# Mutating a minibinder against a WYL domain-containing protein

The target was a WYL domain-containing protein from unclassified Chitinophagaceae, or possibly one domain of it.

Target sequence: MHLEFSRMVQFSLLVKAGNRVREFNFRKLRNPGEEQLTVNVCDERGDRILFDMHKRDGNWRIAAAGLPPWITQSEEQIRSAVEQELTRW

Starting binder sequence: MVEKADLKFLKKQAVINGSMAMGIKELKKILKKKLGDDKEAFDYYYDETVELLWDVIVNPKKYKKILLNQ

Here is the predicted structure of the unmutated complex.
């Protein structure tokens, strides 16, 4: 079976966001032309918050509005963790 | 292939613990036990099951009917 076109890579990162270390879960297409991540993270009530990140001008950026401050204020920490993880690939 | 009972266990780990990473860790154990050193089969079923686990976690209402009626 040939899997290389439609494969997604899933990874999870612990990022300090809002005075708490939180598990951010990421999916990335292996397609070299697609620089998008889908992210989920659990809030205080146990609900999953879903948002996208796009790589723009060499930087991963949150591509969503209306997110809680503990996510938006942690964008740099999330970006750094993502870039460090993807370098290992 | 990951069986429905294994998927239910993995969903429980990811949802109840609030940790998808714990669900993925358990998936790797299940696949290693079932498939041994067959890397191609491991990678195929790993990716298939991880994609499903993600969807189950973020879209629980979508899968409530399917899981209960299968």

Every structure and outcome here was predicted, and none was measured.

## Helices 2 and 3 against the target's strands

The first mutant combined I24R in helix 2 with I57A in helix 3. Ile24 had only grazed target Gln10, while Ile57 lay against target Arg48. Predicted binding improved greatly over the starting design. Arg24 rested on target Gln10 and Phe11 and hydrogen-bonded to Ser12, and Ala57 still met Arg48. The backbones of binder Gly18 and Val50 gained hydrogen bonds to target Arg48 and Gln10, respectively. Arginine's reach and alanine's small size may both have helped, and both mutations were carried forward.

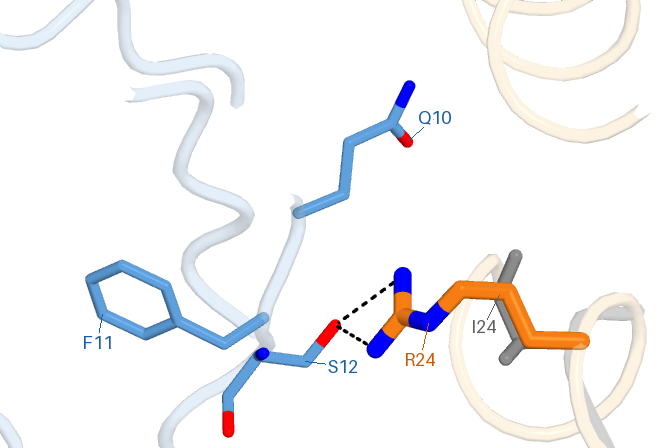
I24R beside target Gln10, Phe11 and Ser12, with the old side chain gray, the new one orange and target residues blue. The close-ups each come from a single predicted structure, whose polar contacts are dashed; the discussion ignores those that don't recur across predictions.

Next came D6N with A21R. Asp6, in helix 1, had no lasting target contact, while Ala21, in helix 2, made a backbone hydrogen bond to target Glu23. With these swapped in, the binder was predicted to be far weaker. It could not be placed reliably on the target, so no contacts explained the loss.

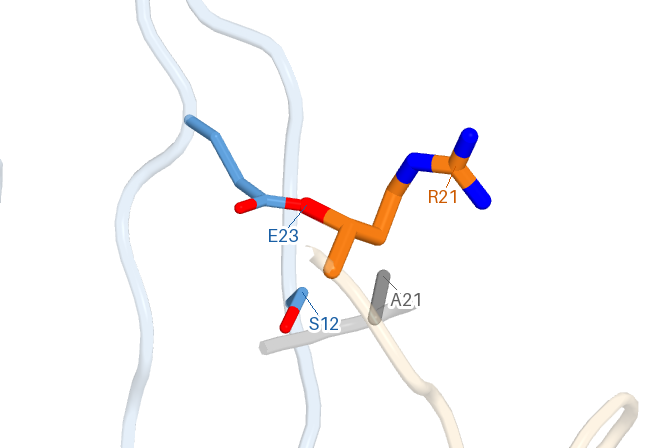
A21R with target Ser12 and Glu23.

A21R was then tried alone, replacing the same alanine beside target Glu23. Its predicted effect was strongly detrimental, and again no dependable binding position emerged. This mutation was thus sufficient to do the damage, perhaps because a backbone so close to the target left little room for a long side chain.

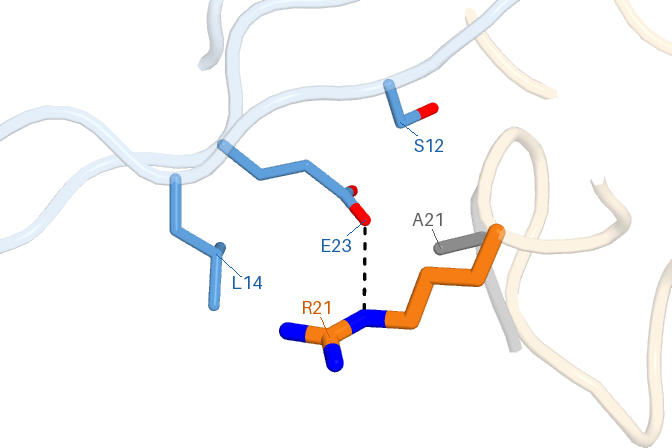
A21R with target Ser12, Leu14 and Glu23.

Another mutant paired A21R with K34Y, at a helix 2 lysine that made no regular contact with the target. Modelled binding deteriorated sharply versus the best design so far. The complex remained uncertain, with no sign that tyrosine compensated for Arg21.

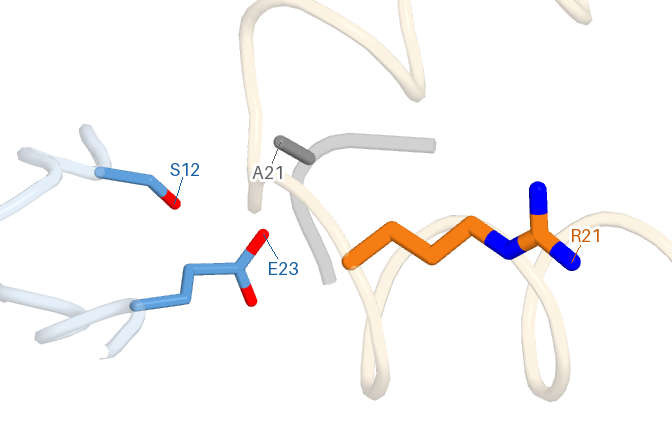
A21R overlaid on the earlier design's pose, with target Ser12 and Glu23.

W54N replaced a helix 3 tryptophan that lay across target Gln10, Asn25, Phe26, Arg27, Thr38, Val39 and Asn40. The result was a much weaker predicted binder, with no trustworthy placement. A small polar amide probably could not cover the strands as the broad indole ring had.

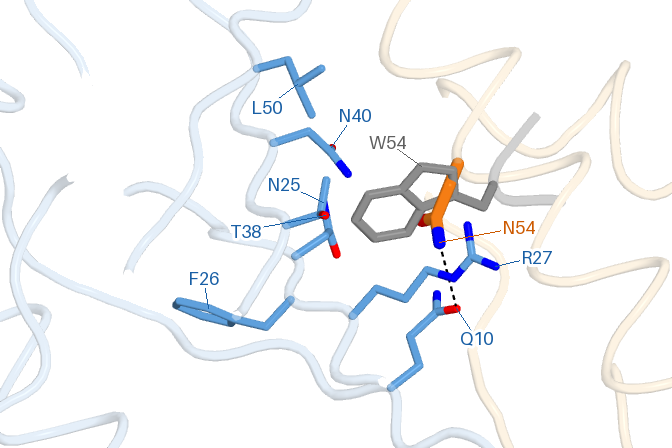
W54N with target residues including Gln10, Asn25, Arg27 and Asn40.

A21R, at the contact with target Glu23, was next combined with K25E, at a helix 2 lysine lacking a stable target partner. The computed effect was very unfavorable. No credible complex formed in the prediction, as with A21R alone, so the role of the charge reversal stayed unknown.

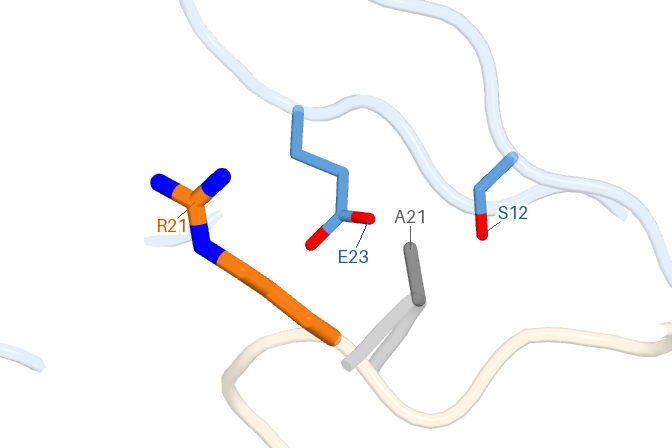
A21R near target Ser12 and Glu23.

M22E and V50A came together. Met22, in helix 2, had no persistent contact, whereas Val50, in helix 3, leaned on target Gln10 and made a backbone hydrogen bond to it. Predicted binding held roughly steady. Glu22 found no partner, and Ala50 gave up the packing but kept the hydrogen bond, suggesting that valine's extra bulk mattered little. Neither mutation was kept.

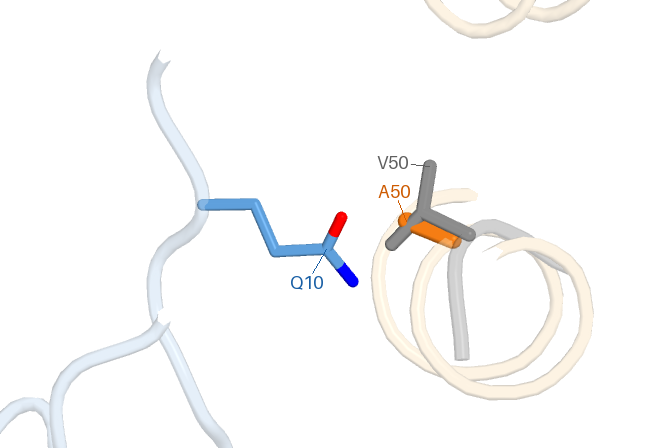
V50A with target Gln10.

The following mutant joined A21R and V50A, changing residues bonded to target Glu23 and Gln10. The binder ended up far weaker in the prediction. It shifted on the target, and Arg21 lay against Glu23 without the backbone hydrogen bond, while binder Met20 and Ala57 lost touch with target Arg48. Arg21 was the likely cause, given its effect alone. Notably, placing opposite charges side by side produced no salt bridge.

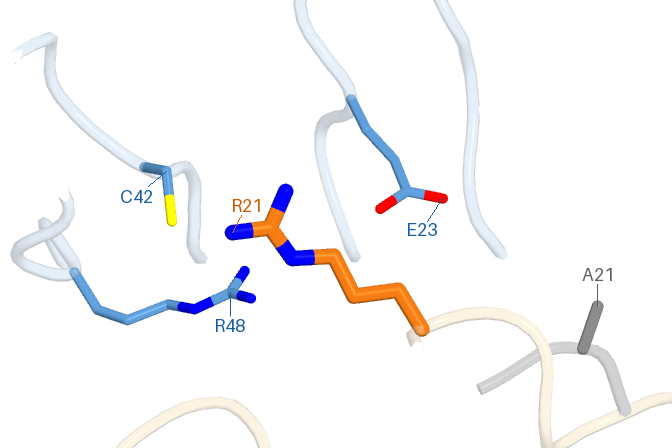
A21R with target Glu23, Cys42 and Arg48, the old binder overlaid on the new pose.

W54Q put glutamine where tryptophan had spanned the target's strands around Asn25 and Asn40. The effect on predicted binding was severely detrimental, and the binder's position was left in doubt. Although longer than asparagine, glutamine presumably still offered too little flat, nonpolar surface.

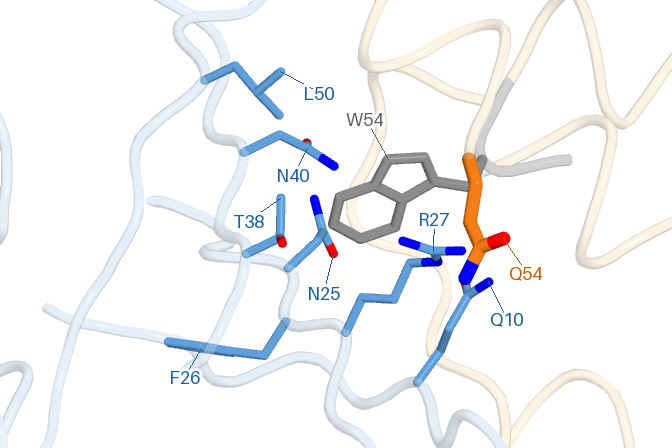
W54Q overlaid on the earlier design's pose, with target residues including Asn25, Phe26 and Asn40.

A57K lengthened the helix 3 residue resting against target Arg48. Computed binding fell far below that of the best design so far. No reliable structure showed why, but lysine's positive charge may have repelled Arg48, or its length may have crowded the site.

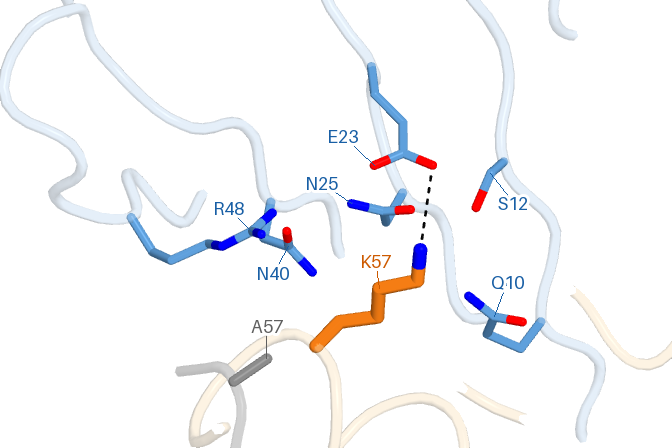
A57K with target residues including Asn25, Asn40 and Arg48.

## The surface around target Gln10

V50W enlarged the valine that sat against target Gln10. This swap gave a far weaker binder in the model. Trp50 reached target Gln10, Phe11, Ser12 and Asn25, but its backbone hydrogen bond was gone, the binder moved, and binder Ser19 and Met20 lost their hydrogen bonds to target Glu23. The large ring seemed to win its contacts by displacing others.

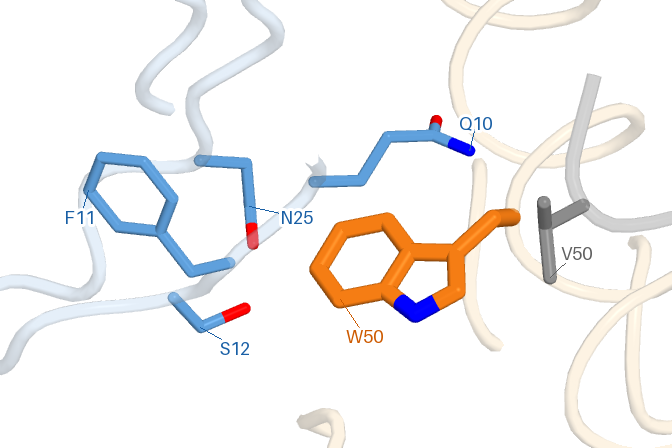
V50W with target Gln10, Phe11, Ser12 and Asn25.

R24L exchanged the arginine touching target Gln10, Phe11 and Ser12 for a shorter, nonpolar residue. The predicted effect was detrimental. Leu24 retained only Gln10, and binder Val50 and Glu51 lost their hydrogen bonds to that residue, which also slipped away from binder Trp54. New contacts from binder Glu40 and Asp43 to the target's N-terminal stretch apparently did not make up the difference.

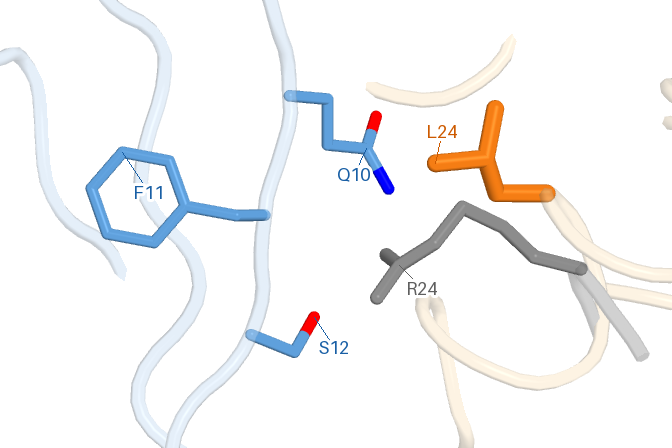
R24L with target Gln10, Phe11 and Ser12.

E51L and W54I altered neighboring turns of helix 3. Glu51 had touched target Met8, hydrogen-bonded to Gln10 and formed a salt bridge with Arg27, beside the patch covered by binder Trp54. Predicted binding deteriorated greatly, with no convincing arrangement of the complex. Leucine lacked the carboxylate and isoleucine the aromatic ring, and either loss could have been responsible.

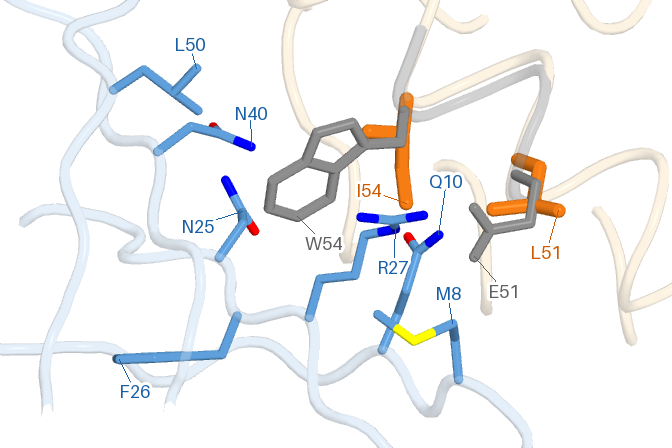
W54I and E51L overlaid on the earlier design's pose, with target residues including Met8, Gln10 and Arg27.

G18E was paired with R24Y. Gly18, in the loop before helix 2, made a backbone hydrogen bond to target Arg48, and Arg24 lay along target Gln10 to Ser12. With both in place, the binder was expected to be much weaker. Glu18 kept the backbone bond and touched target Cys42, while Tyr24 hydrogen-bonded to Gln10 but left Phe11 and Ser12. The binder shifted, and its Val50 and Glu51 lost their hydrogen bonds to Gln10. Neither mutation could be singled out.

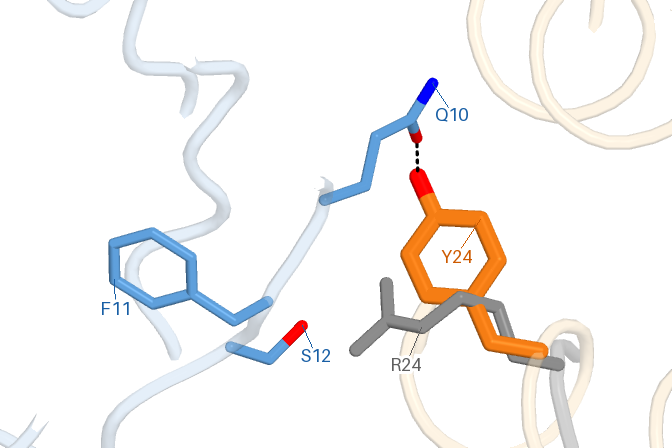
R24Y with target Gln10, Phe11 and Ser12.

E51S shortened the glutamate that engaged target Met8, Gln10 and Arg27. Its effect on modelled binding was highly unfavorable. Ser51 merely brushed Gln10, which suggested that the site needed glutamate's reach, its negative charge or both.

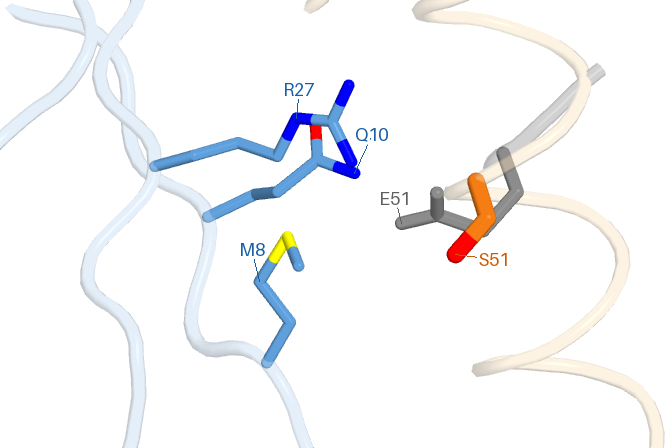
E51S with target Met8, Gln10 and Arg27.

R24Q placed a neutral polar side chain where arginine had met target Gln10, Phe11 and Ser12. Predicted binding dropped steeply versus the best design so far. Gln24 only skimmed Gln10 and Ser12, and binder Glu51 again lost its hydrogen bond to Gln10. That bond had also vanished in the leucine and tyrosine mutants, so Arg24 may have helped hold the surrounding interface in position.

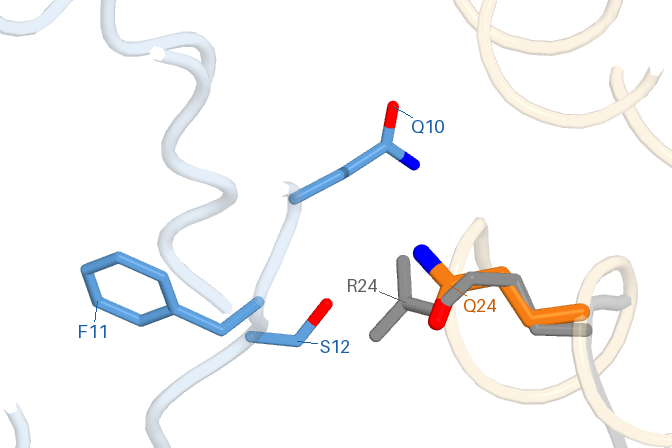
R24Q with target Gln10, Phe11 and Ser12.

## The strands bearing target Asn25, Asn40 and Arg48

W54H set a smaller aromatic ring on the patch that tryptophan had covered, including target Asn25, Phe26 and Asn40. The mutant came out as a far weaker predicted binder and had no well-defined position. Aromatic character alone was apparently insufficient, as histidine is both smaller and more polar.

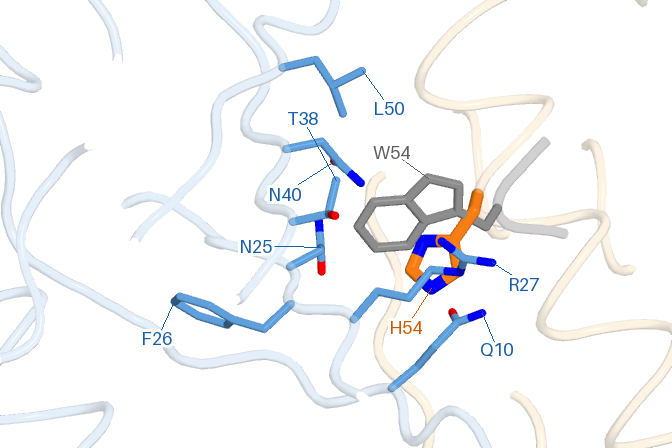
W54H overlaid on the earlier design's pose, with target residues including Asn25, Phe26 and Asn40.

A14V enlarged an alanine in helix 1. Ala14 had made a backbone hydrogen bond to target Arg48 in the starting design, but had no consistent contact in the best design so far. The predicted effect was favorable. Val14 regained that bond, and because it ran through the backbone, valine probably acted indirectly, perhaps by steadying this part of the helix. A14V was carried forward.

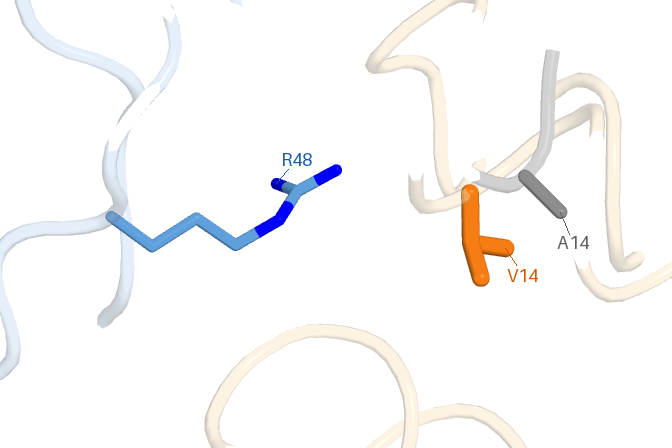
A14V with target Arg48.

M20R and W54L were introduced into this updated design. Met20, in helix 2, made a backbone hydrogen bond to target Glu23 and nestled against Asn25 and Arg48, while the patch under Trp54 now included target Leu50. Computed binding deteriorated heavily, and the binder could not be located with confidence. Leucine may have covered too little surface, and Arg20 may have repelled target Arg48, but neither was tested alone.

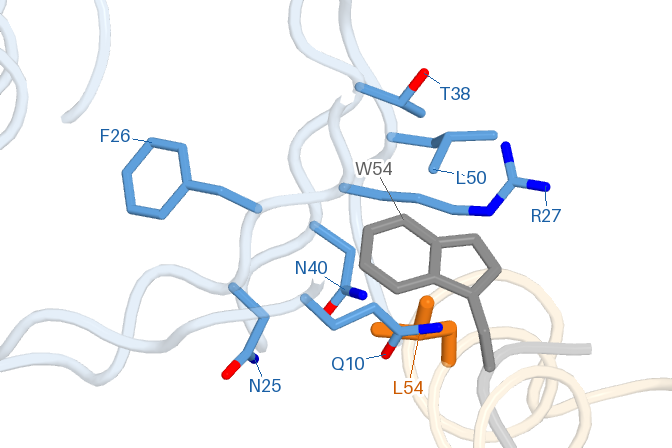
W54L overlaid on the earlier design's pose, with target residues including Asn25, Asn40 and Leu50.

## The whole interface

The best design overall carried A14V, I24R and I57A. It was predicted to bind far better than the start, with a confidently modelled interface.

Final binder sequence: MVEKADLKFLKKQVVINGSMAMGRKELKKILKKKLGDDKEAFDYYYDETVELLWDVAVNPKKYKKILLNQ

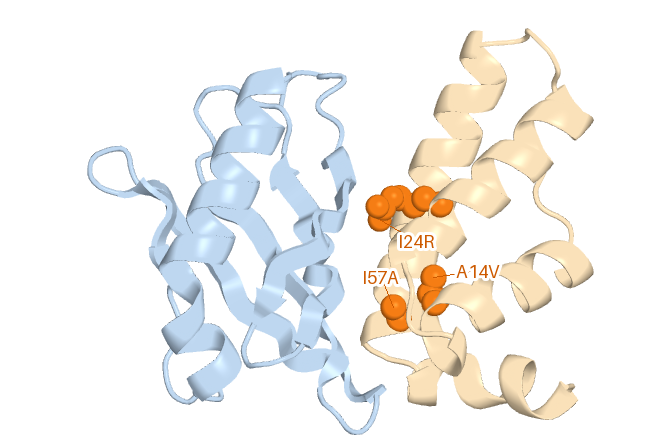
The final complex, with the target pale blue, the binder pale orange and side chains that differ from the start as orange spheres.

The predictions favored a binder that laid the broad ring of Trp54 across the target's strands and flanked target Gln10 with long, charged side chains: Glu51 reaching target Arg27, and Arg24 reaching target Phe11 and Ser12. They favored compact residues elsewhere, with Val14 and Ala57 by target Arg48, Ala21 near target Glu23, and valine or possibly alanine at binder position 50. Binder Ser19 and Met20 held target Glu23, binder Asp47 paired with target Arg7, and binder Val58 rested on target Asn40, though none of these was probed individually.

The predictions argued against arginine at binder position 21, lysine at 57, tryptophan at 50, and every tested replacement for Arg24, Glu51 or Trp54. New contacts did not pay off in these models when they came at the expense of the hydrogen bonds to target Gln10 or Glu23.